Mutations in a nanobody directed at a TfoX/Sxy family regulator

The nanobody covers a surface made of several strands, their neighbouring loops and a helix near the target's C-terminus, where aromatic side chains lie among polar and basic ones. The target is a TfoX/Sxy family transcriptional regulator of competence genes from Pseudomonadota. All structures and binding effects described here are computed and await experimental testing.

Target sequence: MSVVSARELALDFAERIKTLGAISVSRFFGGAGLVVAGVQFGFVMKGSLYLRVNDKTRPNFEALGAAPFTYAGRTDKVTVATYYEAPCDVVDDPDELGRWANEAHCAALAARQRSRSAKRG

Starting nanobody sequence: EVQLVESGGGLVQAGGSLRLSCVASGITVSTAFLAWYRQPPGNERDWVATILRDVLIYADSVKGRFTVSRDNAKNTLYLQMNSLEPEDTATYYCWDLRNQIWGQGTLVTVSS

Structure prediction before any mutation:
């Protein structure tokens, strides 16, 4: 019966990811979000860490067999292609985890910046 | 350009109800990954509820009292808040996961 909650696992990741400074953990969609500077660079859902991707980093995830976050809706599966499951080789290597988390944070910041910049008319 | 604009906040007595709106532009509410958060005075933002397609998930503290819905024709997300308590006092925000965009917020004050 020792099931680690999404929050507990996210707090563990927040402690282990040393490249981003203070990481906030908040509830998110039935799991836990990992947030720095107001952007959610990752989240934990059902025991897995998911990290933000962009067009540059997604191939690295896919090359290691990682898949995008998918949630089973009532009638259909919904895929959130901006977040991918972190490969276990990355999760198990503190240096890789830090590096991939940093890239995820950069991707999340860039997405927000692009969305705000389109407003400069 | 992605913009989220909340409205409908105000002062309400405990036990009362309010409906908040979040009007979106630059995204399509029916396919967006949207959530409501709230920030009590002097505290961190706290998750309230999420909608993604036909999936609705609520924080335990609001289950049974709050309901999320949307009007796709108006590209608007709603938060219906019933049985309000003073602890629900907060600035309420809508948020879009994919674009990492927050609205500017709408203040809800629940008096005892």
């Amino acid at each position: 019966m020792s099931v680690v909650s999404a929050r507990e696992l996210a707090l563990d990741f927040a402690e282990r990811i040393k490249t981003l400074g203070a990481i906030s953990v908040s509830r998110f969609f039935g799991g836990a979000g990992l947030v720095v500077a107001g952007v959610q660079f990752g989240f934990v859902m059902k025991g897995s860490l998911y990290l933000r991707v962009n067009d540059k980093t997604r191939p690295n995830f896919e090359a290691l067999g990682a898949a995008p976050f998918t949630y089973a809706g009532r009638t259909d599966k919904v895929t959130v292609a901006t977040y991918y499951e972190a490969p276990c080789d990355v999760v198990d290597d503190p240096d890789e985890l830090g590096r991939w988390a940093n890239e995820a944070h950069c991707a999340a910041l860039a997405a927000r910046q692009r969305s705000r910049s389109a407003k400069r008319g | 350009e992605v913009q989220l604009v909340e409205s409908g906040g105000g002062l309400v007595q405990a036990g009362g109800s309010l409906r908040l709106s979040c009007v979106a532009s630059g995204i399509t509410v029916s396919t967006a990954f949207l959530a409501w958060y709230r920030q009590p005075p002097g505290n961190e933002r706290d998750w309230v509820a999420t909608i993604l397609r036909d999936v609705l998930i609520y924080a335990d503290s609001v289950k049974g009292r709050f309901t999320v819905s949307r009007d796709n024709a108006k590209n608007t997300l709603y938060l219906q808040m019933n049985s309000l308590e003073p602890e629900d006092t907060a600035t309420y925000y809508c948020w879009d996961l994919r674009n990492q965009i927050w609205g500017q917020g709408t203040l809800v004050t629940v008096s005892s």

Each mutant is made from, and compared with, the working design, meaning the best design up to that point.

(1) D54P replaces a CDR2 aspartate that rests against target G73 and R74 and hydrogen-bonds to the R74 backbone. The mutant scores far below the starting design. No reliable bound pose emerges, but proline cannot make the aspartate's hydrogen bond and may also distort the loop.

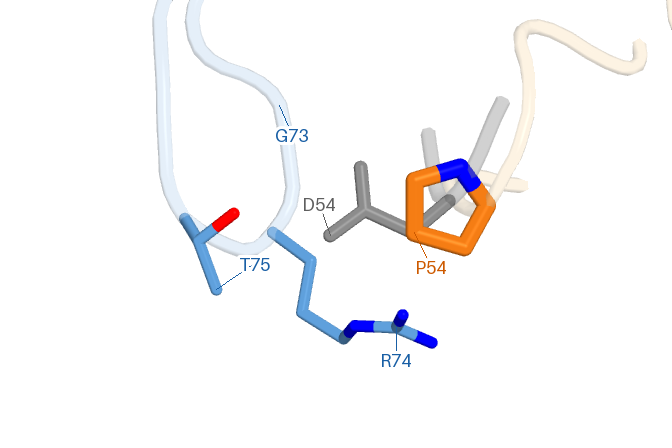
D54P beside target G73, R74 and T75, with the old side chain in gray, the new one in orange and target residues in blue. Throughout, dashed lines are the polar contacts of just the one model drawn; the text follows the consensus of the predictions, so the two can differ.

(2) T50W puts tryptophan in place of a CDR2 threonine that touches target F29. Predicted affinity is lower. W50 lies against target F28 instead, and binder F33 loses both target F28 and F29 while gaining V78. The large indole probably crowds F33 away from its aromatic partners.

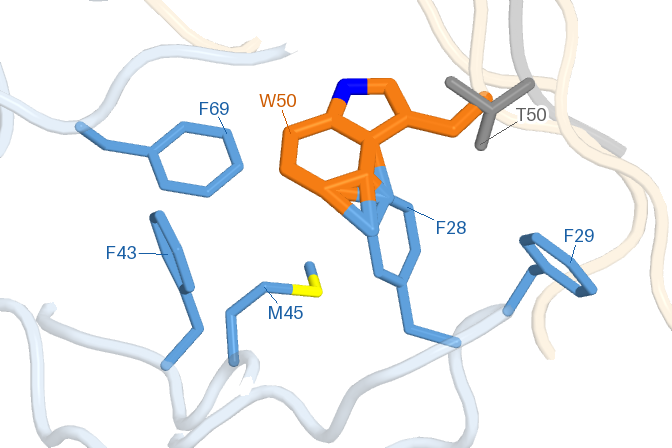
T50W with target F28, F29, F43, M45 and F69.

(3) F33Y and Q100N are made together. In CDR1, F33 contacts target F28, F29 and V80. In CDR3, Q100 touches target V39, Q40 and R112 and hydrogen-bonds to Y83 and the Q40 backbone. The pair scores far below the working design, and its placement is uncertain. The added hydroxyl may suit a nonpolar patch poorly, or the shorter amide may miss its partners; the two effects cannot be separated.

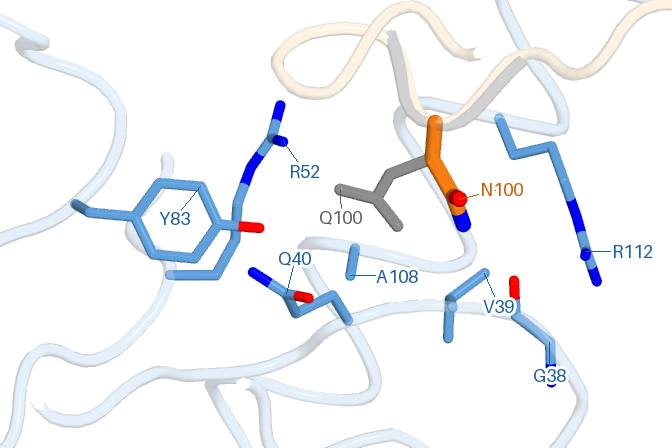
Q100N, overlaid on the earlier design's pose, near target V39, Q40, Y83 and R112.

(4) L52W enlarges a CDR2 leucine that sits against target V78. Predicted affinity is much lower. With no dependable model of the complex, a lack of room for tryptophan is only a possible explanation.

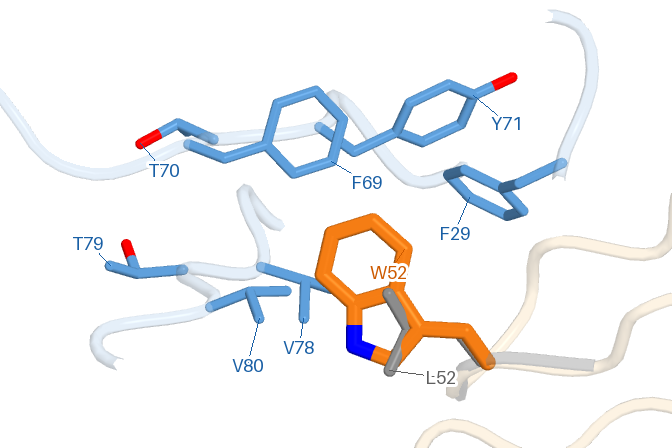
L52W, superimposed on the earlier design's pose, among target F29, Y71, V78 and V80.

(5) L52A and I57L alter two CDR2 residues, which touch target V78 and F29 respectively. This mutant scores below the working design and has no well-defined pose. Alanine may leave a gap, and leucine's different branching may fit less well, but neither mutation is tested alone.

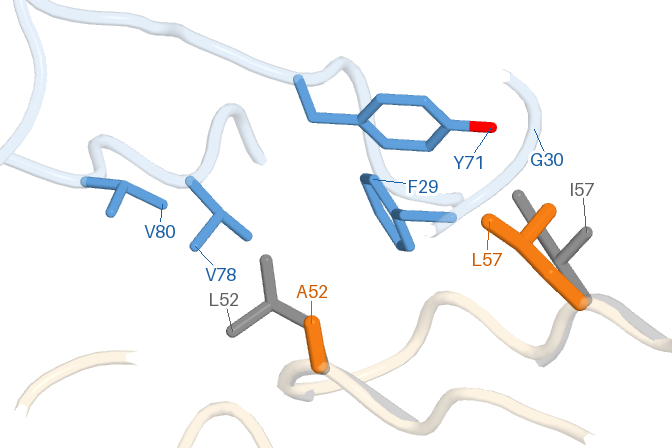
I57L and L52A, placed on the earlier design's pose, with target F29, Y71, V78 and V80.

(6) L97Q changes a CDR3 leucine whose side chain meets target F28 and Y83 and whose backbone hydrogen-bonds to target R52. The result is a far lower predicted affinity. The binding geometry is unresolved, though a polar amide is plausibly a poor substitute for hydrocarbon beside aromatic rings.

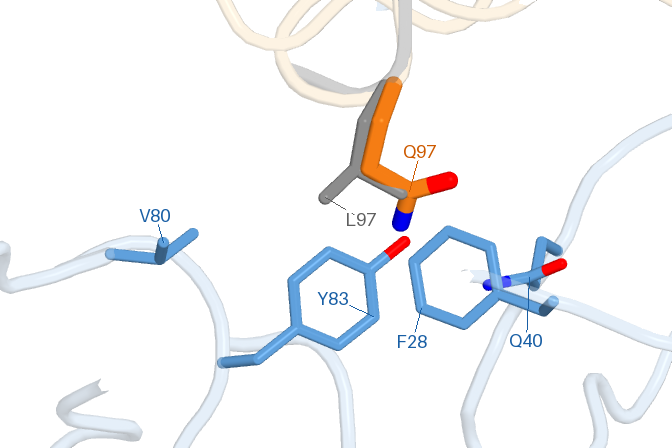
L97Q, overlaid on the earlier design's pose, beside target F28, Q40, V80 and Y83.

(7) A59D is combined with N99G. A59 in CDR2 has no consistent contact with the target, while N99 in CDR3 touches and hydrogen-bonds to target S115. The mutant scores above the working design and replaces it. D59 forms a salt bridge with target R27, and G99 bonds to target S115 through its backbone, although binder D54 loses its packing against target G73 and R74. The new charge pair is a plausible source of the gain, but glycine's backbone freedom could also contribute.

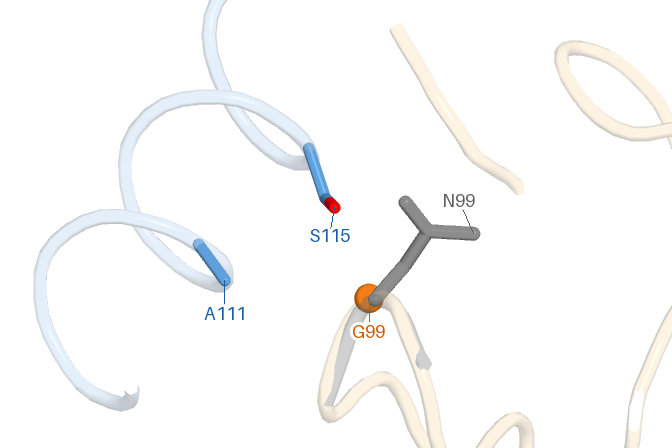
N99G next to target A111 and S115.

(8) I101N exchanges a CDR3 isoleucine, lying against S115 of the target helix, for asparagine. Predicted affinity is much lower, and no trustworthy pose is obtained. A nonpolar side chain may be needed here to cover the helix surface or to support the shape of CDR3.

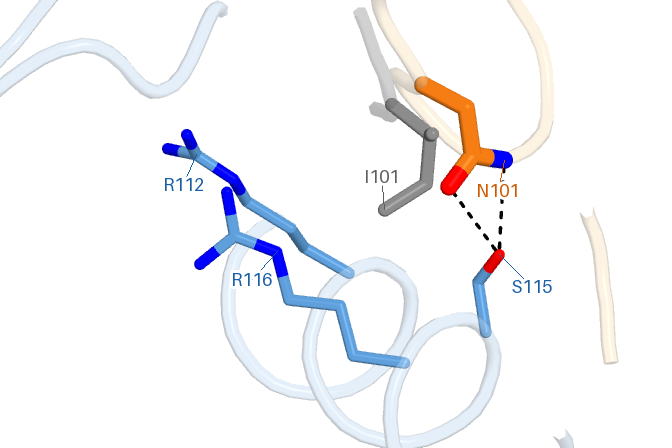
I101N alongside target R112, S115 and R116.

(9) V55I adds a carbon to a CDR2 valine in contact with target Y71. The mutant scores about level with the working design and is not retained. I55 keeps that contact and also reaches target G73 and V78, while binder W47 picks up target F28. Extra contacts evidently need not raise predicted affinity.

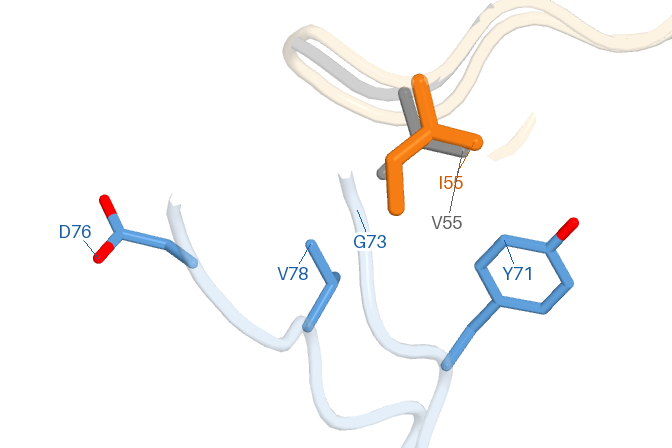
V55I with target Y71, G73, D76 and V78.

(10) R53K swaps one basic residue for another at a CDR2 position that leans on target V78. Predicted affinity is higher, and the mutation is carried forward. K53 touches the same valine and no other interaction changes, so the contacts do not explain the gain.

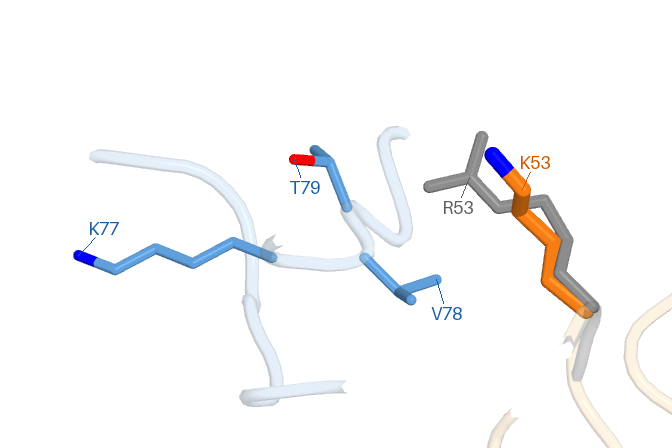
R53K near target K77, V78 and T79.

(11) F33H substitutes histidine for the CDR1 phenylalanine that meets target F28, F29 and V80. It scores far below the working design. The mutant cannot be placed with confidence, but the smaller, more polar imidazole probably matches this hydrophobic patch poorly.

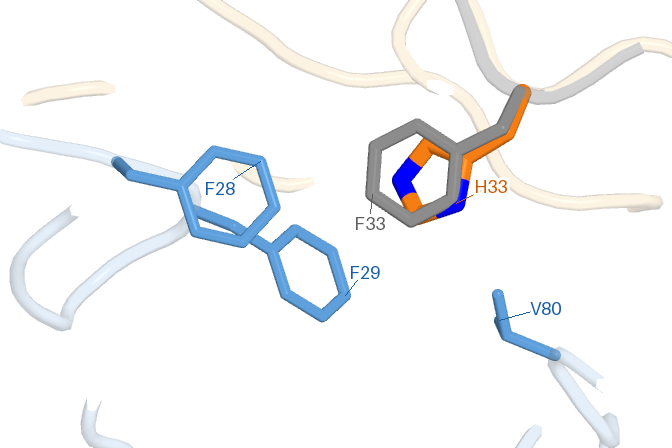
F33H, superimposed on the earlier design's pose, facing target F28, F29 and V80.

(12) R98N shortens a CDR3 arginine that touches target T82 and makes a backbone hydrogen bond to target R52. Predicted affinity is far higher, and this becomes the working design. N98 preserves both interactions and adds a hydrogen bond to target T82, while binder D54 regains contact with target G73. A short polar side chain seems well placed to meet the threonine, and removing a positive charge near target R52 may also help.

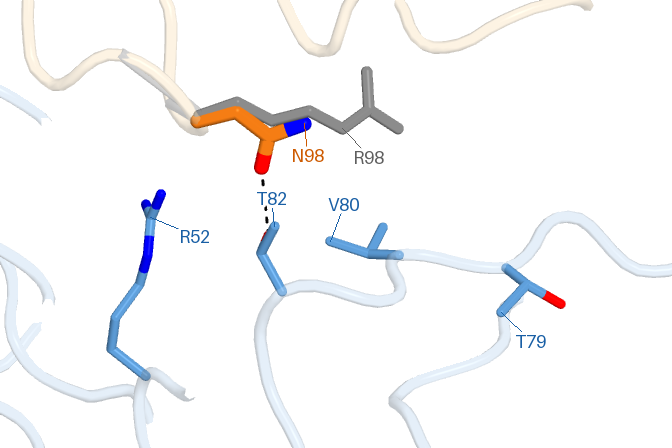
R98N with target R52, T79, V80 and T82.

(13) F33H is now made in the design carrying N98, where F33 still contacts target F28, F29 and V80. The mutant again scores far below the working design. H33 retains only target V80, while binder L52 shifts from target V78 to F29 and Y71, and binder I57 loses target Y71. The separation of residue 33 from both target phenylalanines supports the idea that a nonpolar ring suits this position.

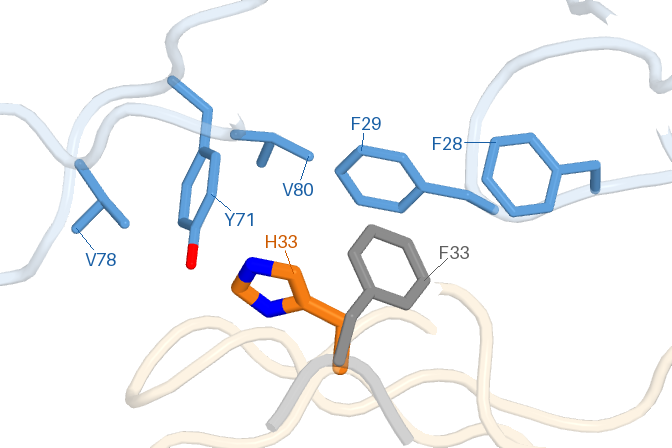
F33H among target F28, F29, Y71, V78 and V80.

(14) N98F introduces an aromatic ring where asparagine hydrogen-bonds to target T82 and, through its backbone, to target R52. Predicted affinity is far lower. F98 keeps the backbone bond but leaves target T82 for V80, and binder W47 loses a backbone hydrogen bond to target R27. The new nonpolar contact apparently cannot make up for the polar ones lost.

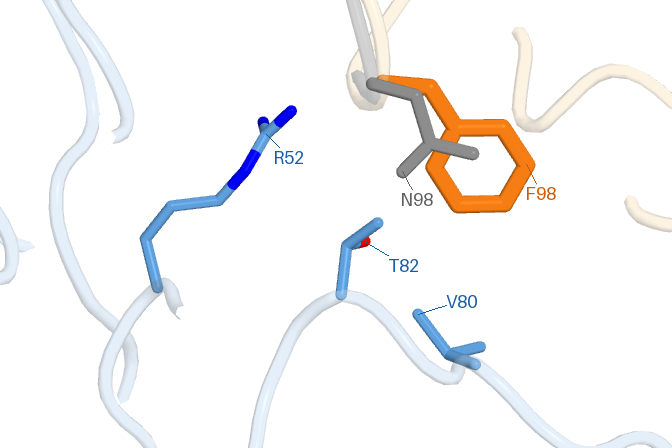
N98F beside target R52, V80 and T82.

(15) D54L is paired with W95S. D54 touches target G73 and R74 and bonds to the R74 backbone, while W95 in CDR3 lies against target F28 and Q40. Together they score far below the working design. L54 meets target D76 instead, and S95 makes no lasting contact. Binder L97 also loses target R52 and Y83, and binder V55 loses target F29, although binder W47 gains target G30. Removing the indole may loosen the surrounding interface, but the lost aspartate could matter as well.

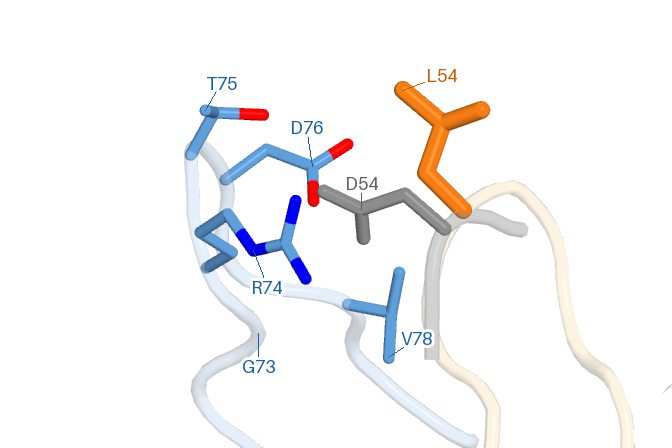
D54L with target G73, R74, T75, D76 and V78.

(16) N98G removes the side chain that touches and hydrogen-bonds to target T82. A much lower predicted affinity follows. At this position only the backbone bond to target R52 remains, which suggests that asparagine contributes an interaction of its own beyond removing arginine's bulk and charge. Having glycines at both 98 and 99 may also make CDR3 too flexible.

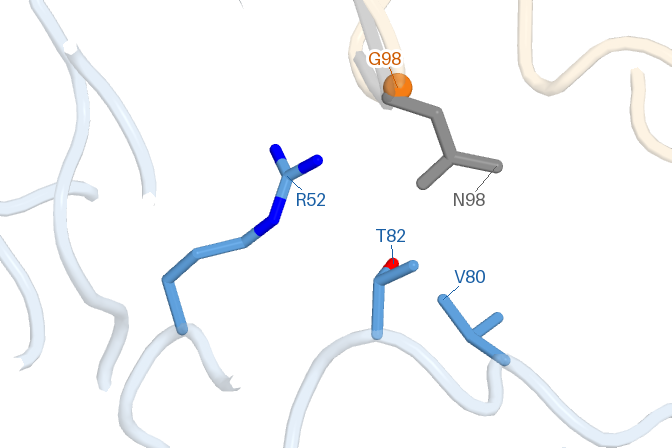
N98G near target R52, V80 and T82.

(17) F33Y and D54A change both the ring that contacts target F28, F29 and V80 and the aspartate that engages target G73 and R74. The mutant scores below the working design. Y33 leaves the phenylalanines, lies against target V78 and V80 and hydrogen-bonds to the T79 backbone, while A54 only grazes target D76. Neighbouring CDR2 contacts with target F29 and V78 also rearrange. The hydroxyl may draw the ring away from the aromatic patch, though its effect cannot be separated from the loss of the aspartate's hydrogen bond.

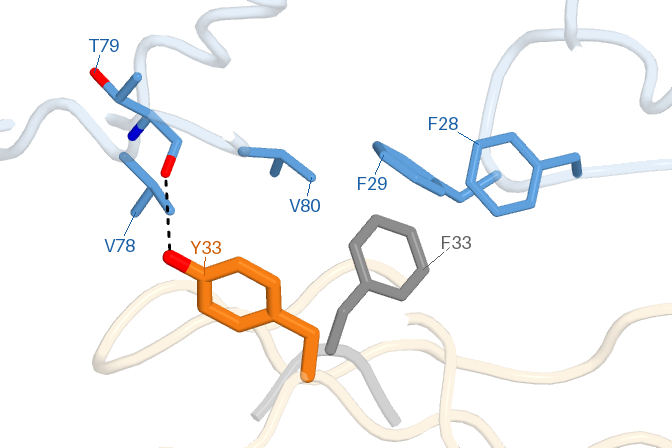
F33Y with target F28, F29, V78, T79 and V80.

(18) N98D converts the amide bonded to target T82 into a carboxylate of similar shape. Predicted affinity is essentially unchanged, and the working design keeps N98. D98 makes the same contacts with target T82 and R52, so length and the ability to accept a hydrogen bond probably matter more than whether the group is neutral or negative.

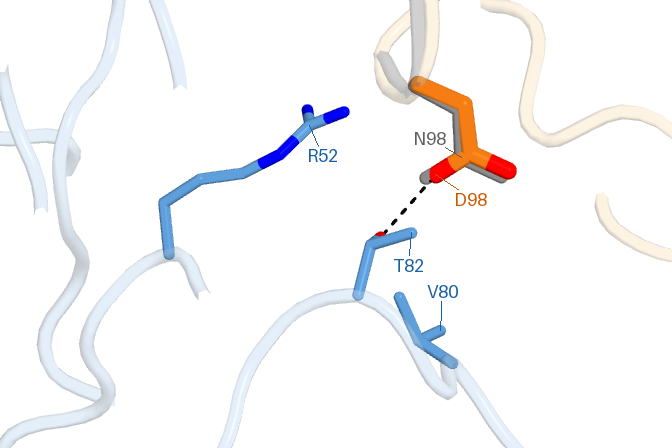
N98D alongside target R52, V80 and T82.

The best design overall is mutant 12, which carries R53K, A59D, R98N and N99G. It scores far above the starting nanobody, and its interface is predicted with confidence.

Final nanobody sequence: EVQLVESGGGLVQAGGSLRLSCVASGITVSTAFLAWYRQPPGNERDWVATILKDVLIYDDSVKGRFTVSRDNAKNTLYLQMNSLEPEDTATYYCWDLNGQIWGQGTLVTVSS

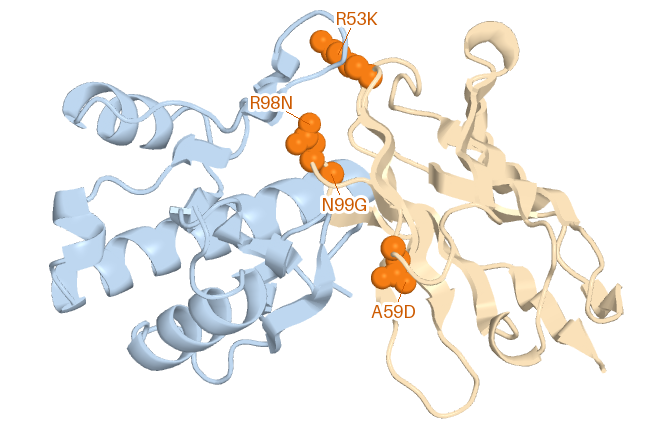
The whole final complex, with the target in pale blue, the binder in pale orange and the side chains that differ from the start as orange spheres.

The predictions favor a binder that covers target F28 and F29 with closely fitted, largely nonpolar side chains, supplied here by F33, W47, T50, V55, I57, W95 and L97. Single mutations most directly support phenylalanine at 33 and leucine at 97. Beside this patch, binder L52 rests on target V78. Toward the target helix, binder I101 provides nonpolar cover, and binder Q100 hydrogen-bonds to target Q40 and Y83, although neither Q100 nor W95 is mutated alone.

Around this core, the predictions favor short polar side chains with specific partners. The clearest case is asparagine or aspartate at binder position 98, bonded to target T82. Binder D54 meets the backbone of target R74, and binder D46 and D59 form salt bridges with target R27. The predicted benefit of D59 is seen only together with G99, and lysine is preferred to arginine at 53 for no evident structural reason.

The changes to avoid, on these estimates, are tryptophan at binder positions 50 or 52, polar replacements at 33, 97 or 101, proline at 54, and residues at 98 that give up the hydrogen bond to target T82.